# Mutating a helical minibinder against an ArsR family regulator

The target, an ArsR family transcriptional regulator from Methanobacteriales: MENEGQNQQNLNDVDMEAILDVMGCKTRRDIMDLLREEPRFVSEISQELQIGQKAIIEHLRAMEDIGILTSSTKKVVRGRPRKYYDMPNDVNVNITITKNTFNVAISQDMLNANHVPQLPSGDEWSKLLDIEKRIDQGHTEAIEELKSQIRLYDNLKERAEYILERTYNKY

The starting design, a 72-residue minibinder: SEKEELKQFIKGQEILITMLESLKKRLEEMQKENGDEKIKKMIKKIDKKIIDIKAFKVEIDNALKIMEAASQ

Backbone model:
Amino acid sequence: MENEGQNQQNLNDVDMEAILDVMGCKTRRDIMDLLREEPRFVSEISQELQIGQKAIIEHLRAMEDIGILTSSTKKVVRGRPRKYYDMPNDVNVNITITKNTFNVAISQDMLNANHVPQLPSGDEWSKLLDIEKRIDQGHTEAIEELKSQIRLYDNLKERAEYILERTYNKY
Amino acid sequence: SEKEELKQFIKGQEILITMLESLKKRLEEMQKENGDEKIKKMIKKIDKKIIDIKAFKVEIDNALKIMEAASQ
Repeated sequence: MENEGQNQQNLNDVDMEAILDVMGCKTRRDIMDLLREEPRFVSEISQELQIGQKAIIEHLRAMEDIGILTSSTKKVVRGRPRKYYDMPNDVNVNITITKNTFNVAISQDMLNANHVPQLPSGDEWSKLLDIEKRIDQGHTEAIEELKSQIRLYDNLKERAEYILERTYNKY
Repeated sequence: SEKEELKQFIKGQEILITMLESLKKRLEEMQKENGDEKIKKMIKKIDKKIIDIKAFKVEIDNALKIMEAASQ
């Protein structure tokens, strides 16, 4: 076996240098933007981006080789079977460069599990407090902002659940 | 550390509970002035969410105690 886990391409052990090479190409980013909504045939990608199919196939294979994309063949009523591509998992790329930090983090599915919620800063706290004040004053548009904070909490809850499960399995 | 991640998550939980309690209070005031079924349903959803957050906070508190005992 090449790896102990057959699906390690979807884990935090993905080759960072290869991912950055792929993500640095605008055409490949445009392809991913198309595929984030639905799977597509090579011809559809080529038409949307106005790029020849041969070049598109080379981009797609490069992304498939590192595990960002998957491909399948769909039988159609008329003509030859058609190959289509899909982006089965989210890819999260975080590049943080500050006075104190130079960090590049890339993962599929696992980046949400590895994100540490930061203690809100003064600006972030001011935004949350402002939402509370506006709700108290009856400004209904702040309810939509609160809904966004609830969705963020739900995403972070998944990471917390993972940590709890690991903790109880250890002991 | 995972322990610090959980502590920061609890702080987010406390903030979110405060915000939801404020929203509930405002909606209850609006319900008194004009009984609206949409407002009543929203109050129930907020109550359910607060209960769920508090219950999960208890689970996190328990896990933190386990982690701290193991590290000391």

The binder lays two helices against a mostly helical surface running from target V116 to Y171. This site mixes hydrophobic side chains, such as L128, L146 and L164, with charged ones, such as E132, D154 and R159. Throughout, residues numbered above 100 are the target's, and the rest are the binder's.

All structures and binding outcomes here are computed predictions, and none has been measured. Each candidate is made from, and compared with, the best design so far.

## Q to E at position 13

Binder Q13, in the first helix, rests against target Y153 and hydrogen bonds to it. The mutation is predicted to be neutral and is not kept. Glutamate makes the same contacts, so the added charge seems to matter little.

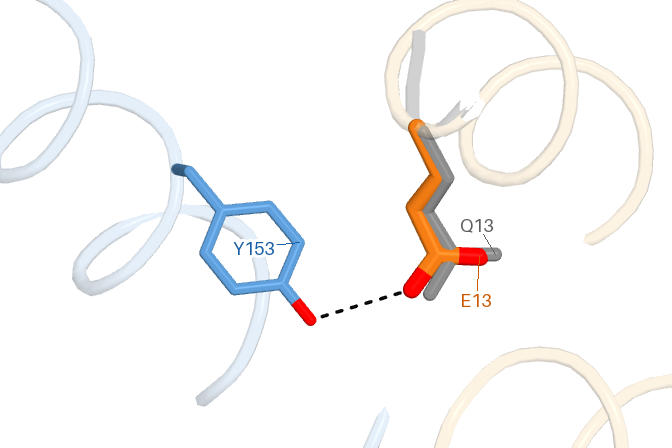
Q to E at position 13 beside Y153, with the old side chain gray, the new one orange and the target's residues blue. The close-ups each come from a single predicted structure, whose polar contacts are dashed; the discussion ignores those that don't recur across predictions.

## I to F at position 60 and A to V at position 63

In the second helix, I60 only grazes target A160 and L164, while A63 sits against L164. The predicted effect is negative, and the pair is dropped. The candidate cannot be placed reliably on the target. Both replacements are bulkier and may crowd L164, though either alone could be responsible.

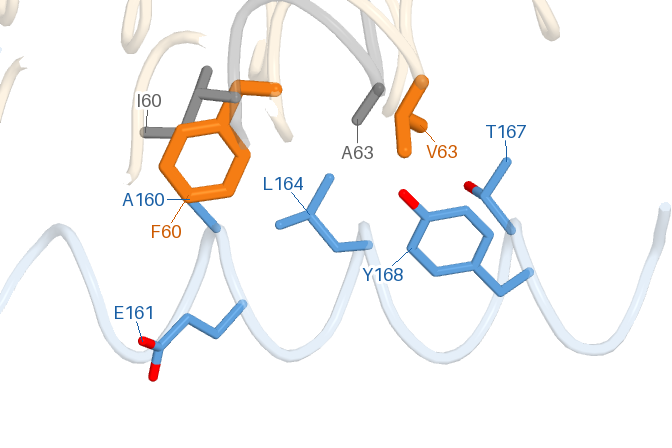
I to F at position 60 and A to V at position 63, near target A160, L164 and T167.

## M to L at position 19

M19 contacts target L128 and I131. The candidate is expected to bind about as well, so methionine stays. Leucine holds on to L128 and trades I131 for L146, apparently an even exchange of hydrophobic surface.

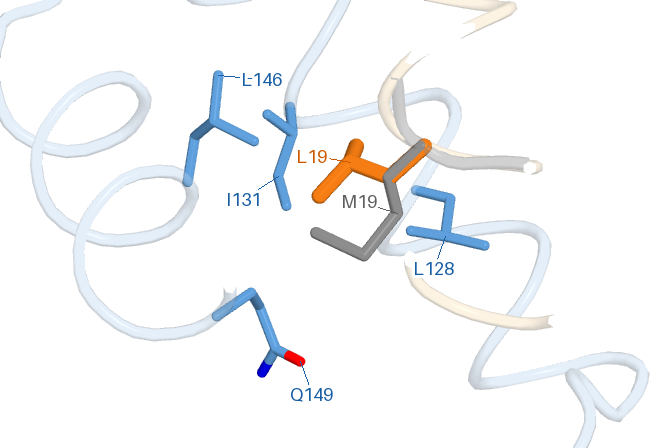
M to L at position 19, with target L128, I131, L146 and Q149.

## L to F at position 23

L23 lies against target I135 and L146. The predicted effect is negligible, and the mutation is set aside. Phenylalanine keeps those neighbors and adds I131 and E132, while binder K49 picks up Y153. The contacts do not explain why this wider reach brings no gain.

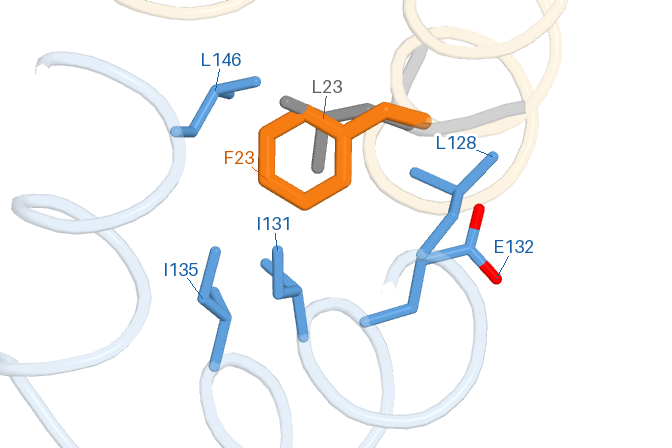
L to F at position 23, among target I131, E132, I135 and L146.

## L to Q at position 6 and F to D at position 9

L6 nestles against target A160, I163 and L164, and F9 covers Y153, L156, K157 and A160. The pair is predicted to be strongly deleterious and is discarded. No dependable binding arrangement emerges. Burying polar groups against this largely hydrophobic stripe probably costs them their water without offering good partners in return, although the two effects cannot be separated here.

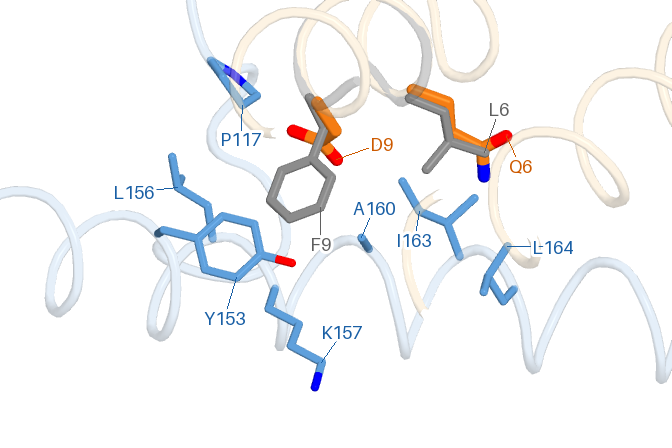
L to Q at position 6 and F to D at position 9, overlaid on the earlier pose near target Y153, A160, I163 and L164.

## L to W at position 23

This candidate puts the largest aromatic side chain in place of the leucine touching target I135 and L146. Predicted binding is essentially unchanged, so the starting design stands. The binder shifts: W23 meets A142, I143 and L146, binder L20 reaches L146, and K49 reaches Y153. The interface seems to absorb the bulk by moving, with no net benefit.

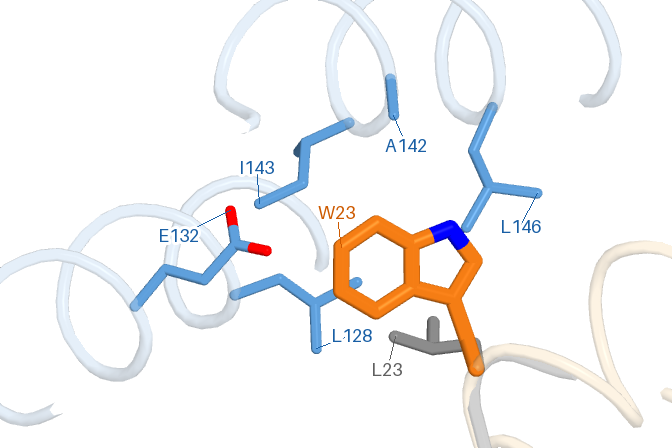
L to W at position 23, with target A142, I143 and L146.

## L to D at position 6

Here only L6 changes, at its seat on target A160, I163 and L164. The candidate is expected to be a much weaker binder and is rejected. Its position on the target becomes uncertain. One mutation at this site is thus enough for a large loss, most likely because a short, charged side chain cannot replace leucine on a nonpolar patch.

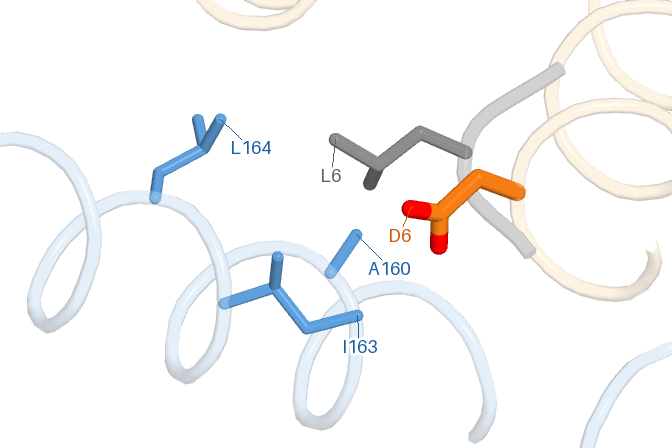
L to D at position 6, overlaid on the earlier pose beside target A160, I163 and L164.

## Q to N at position 8

Q8 just brushes target loop residues V116, P117 and L119. Shortening it is predicted to be neutral, and glutamine remains. N8 makes similarly faint contact with P120 and W125, which suggests that neither amide contributes much.

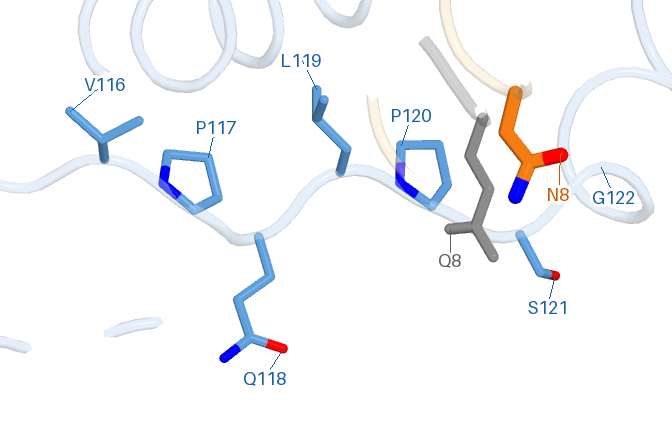
Q to N at position 8, alongside target V116 through G122.

## R to Q at position 26 and F to Y at position 56

R26 leans on target I135 and D136, while F56 spans K157, A160, E161 and L164. Together the mutations have a negative predicted effect, and neither is kept. The modelled complex is too uncertain to show new contacts. Glutamine gives up a positive charge near D136, and tyrosine brings a hydroxyl that may be awkward to bury; either could account for the loss.

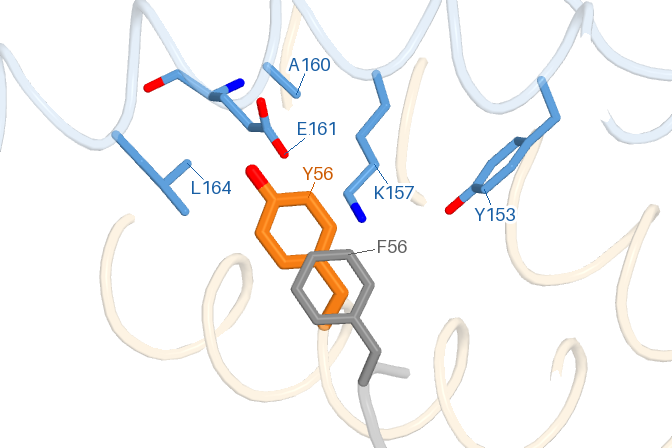
F to Y at position 56, with target K157, A160, E161 and L164.

## L to I at position 23 and R to K at position 26

L23 touches target I135 and L146, and R26, a helical turn away, touches I135 and D136. The pair is predicted to be beneficial, and this candidate becomes the best design so far.

I23 now contacts E132 and L146. K26 lies along E132 and D136, forming a salt bridge with the latter. Elsewhere, binder M19 gains L129 and M42 gains K147. The charge pairing on this acidic patch is a plausible cause, but the branched isoleucine may also help seat the helix, and neither mutation is tested alone.

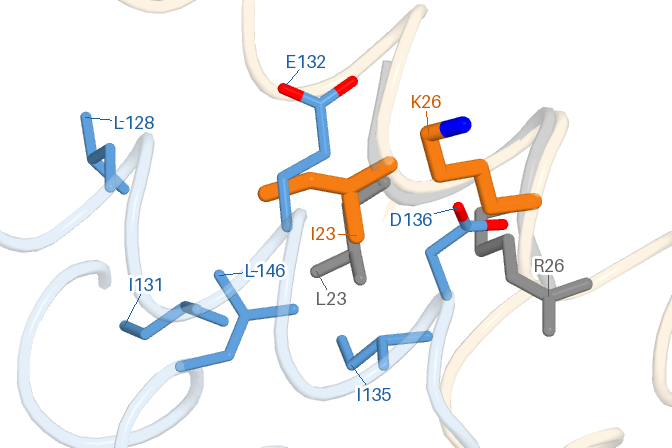
L to I at position 23 and R to K at position 26, with target E132, I135, D136 and L146.

## E to D at position 5 and M to R at position 67

E5 forms a salt bridge with target R159 and touches V116 and I163, while M67 rests on T167. The predicted effect is neutral, and the pair is not carried forward.

D5 retains only the salt bridge. R67 hydrogen bonds to T167 and lies against it and Y171, but brings its charge close to target R166. Binder E2 also settles against R166, and A63 against T167. These gains may be offset by repulsion and the lost packing at position 5.

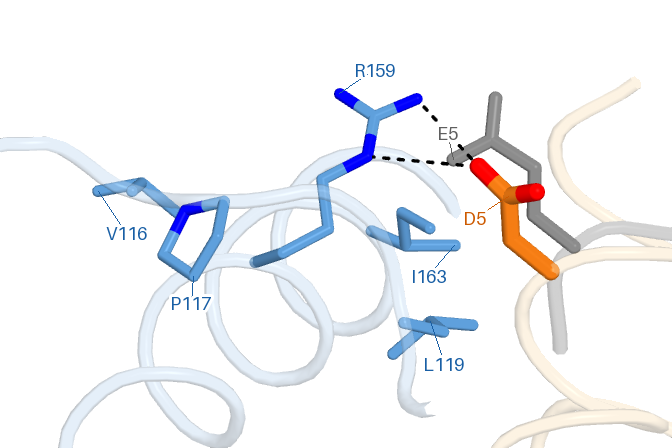
E to D at position 5, near target V116, R159 and I163.

## I to A at position 15 and L to E at position 27

I15 contacts target P120 and W125, and L27 contacts I135. This candidate is expected to be neither a stronger nor a weaker binder, so both original residues stay.

A15 has no consistent partner, while E27 hydrogen bonds to H139. Other contacts rearrange: E5 trades V116 for L119, M19 trades L129 for L146, L20 gains L146, and I23 loses E132. Either the two hydrophobic side chains contribute little, or the new contacts compensate for them.

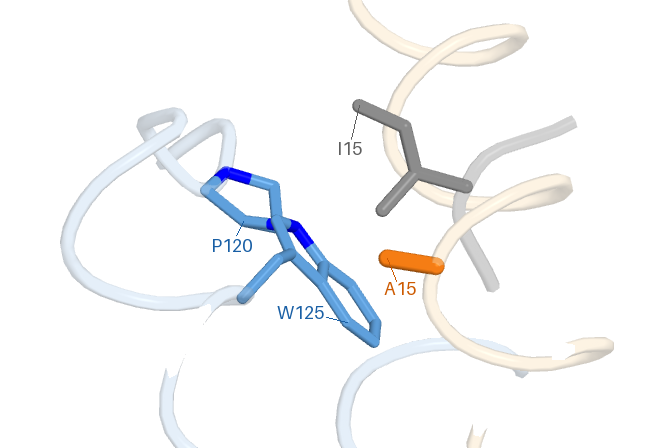
I to A at position 15, beside target P120 and W125.

## I to K at position 23 and A to E at position 63

I23 sits against target E132 and L146, and A63 against L164. The predicted effect is strongly negative, and the candidate is discarded. No convincing complex is found. Each mutation puts a charge next to a target leucine, where burial is probably costly, but the loss cannot be assigned to either one.

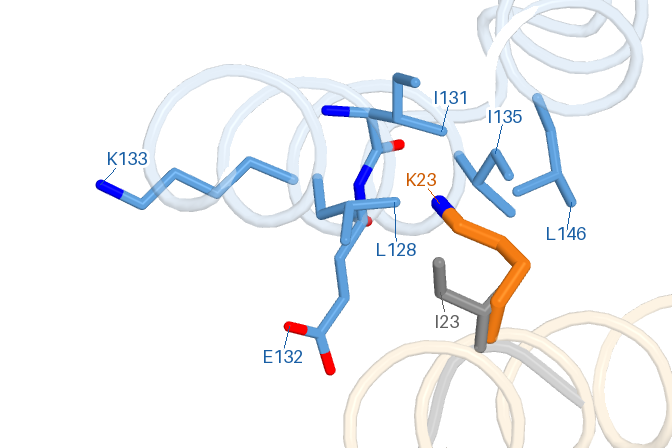
I to K at position 23, overlaid on the earlier pose near target E132, I135 and L146.

## L to F at position 16

L16, in the middle of the first helix, touches target Y153. The mutation is predicted to be highly beneficial and joins the best design so far.

F16 keeps Y153 and extends to L128, Q149 and I150. Binder K45 also gains I150, while E5 loses V116. The ring probably fills space between two target helices that leucine leaves open, burying more nonpolar surface. Since nothing else is mutated, the gain can be credited to this substitution.

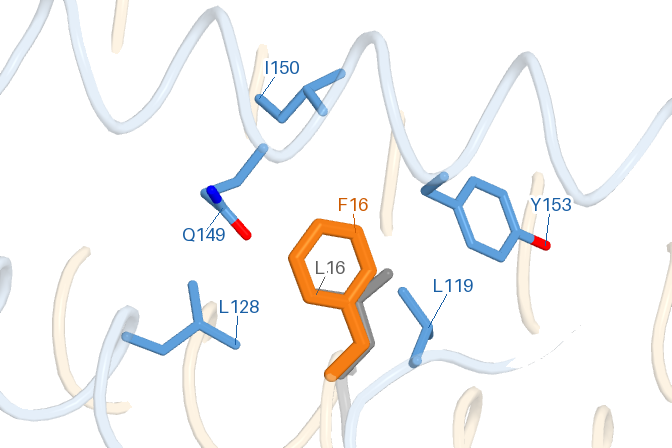
L to F at position 16, with target L128, Q149, I150 and Y153.

## G to Y at position 12 and M to N at position 30

G12, lacking a side chain, scarcely reaches target L119 and P120. M30 lies against I135 and G138. The candidate is expected to be a stronger binder, and both mutations are carried forward.

Y12 fits among P120, W125, Y153 and L156, and N30 hydrogen bonds to the backbone of I135. Binder E5 regains V116, while M19 loses W125 and K45 loses I150. Filling an aromatic-lined hollow looks favorable, and tyrosine also suits a helix better than glycine does, but the new hydrogen bond could contribute too.

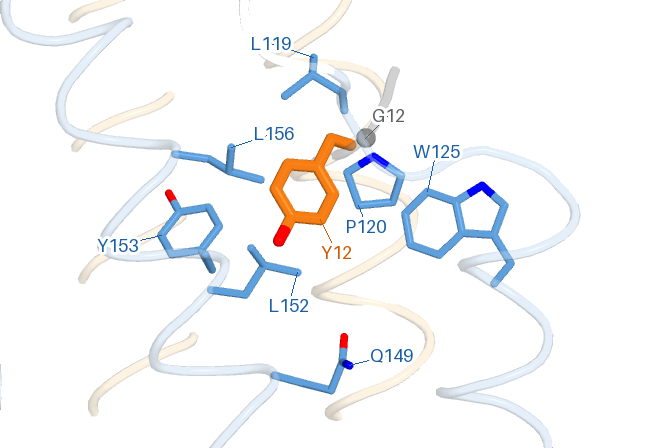
G to Y at position 12, among target P120, W125, Y153 and L156.

## Q to D at position 8

Q8 now makes only glancing contact with target L119. The mutation has no appreciable predicted effect and is left out. D8 is similarly remote from L119, although binder Y12 gains that residue and K38 gains I143. As with asparagine, the position seems too peripheral to matter much.

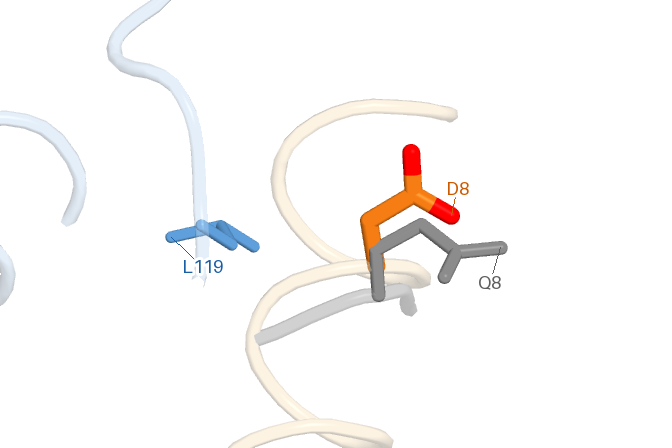
Q to D at position 8, beside target L119.

## Q to S at position 13 and M to L at position 67

Q13 still touches and hydrogen bonds to target Y153, and M67 contacts T167. The pair is predicted to be neutral and is not adopted. S13 and L67 reproduce those interactions, and Y12 gains L119. The smaller side chains apparently do the same jobs.

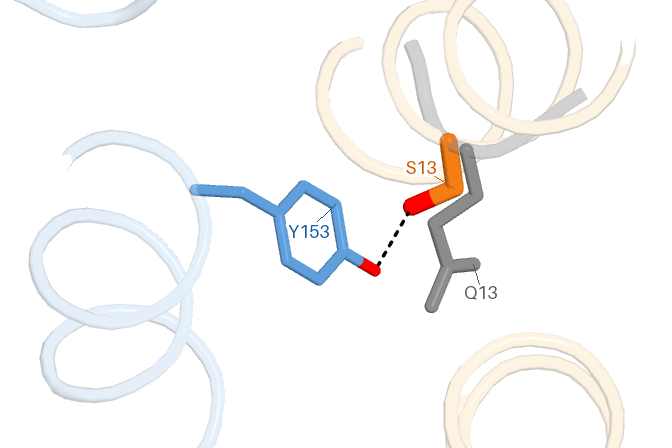
Q to S at position 13, beside target Y153.

## The final design

The best design overall carries G to Y at position 12, L to F at position 16, L to I at position 23, R to K at position 26 and M to N at position 30. It is expected to be a much stronger binder than the starting design, and its interface is modelled with confidence.

Its sequence: SEKEELKQFIKYQEIFITMLESIKKKLEENQKENGDEKIKKMIKKIDKKIIDIKAFKVEIDNALKIMEAASQ

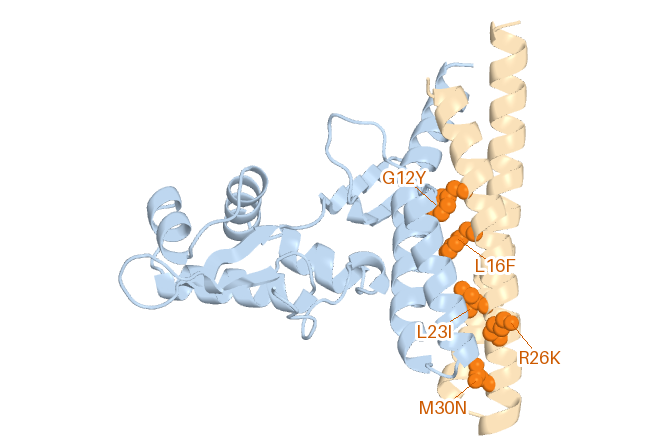
The whole final complex, with the target pale blue, the binder pale orange and the side chains that differ from the start as orange spheres.

## What this target wants from a binder

The predictions favor a hydrophobic face on the first helix with aromatic rings at its center. L6 covers target A160, I163 and L164, while F9, Y12 and F16 gather around Y153. The evidence is clearest for leucine at position 6 and phenylalanine at position 16, where single mutations have large effects. On the second helix, F56, I60 and the small A63 surround target L164, and every paired change involving them is predicted to be deleterious.

Toward the end of the first helix, the favored combination has a hydrophobic residue at position 23, lysine at position 26 beside target D136, and a hydrogen-bonding side chain at position 30, though the gains there come only from paired mutations. Extra bulk at position 23 adds nothing evident. Positions 8 and 13 accept other polar residues, and positions 5, 15, 19, 27 and 67 tolerate the replacements tried.

Above all, the predictions argue against aspartate at position 6. With less certainty about the individual mutations, they also disfavor polar replacements at positions 6 and 9, charges at positions 23 and 63, and added bulk around target L164.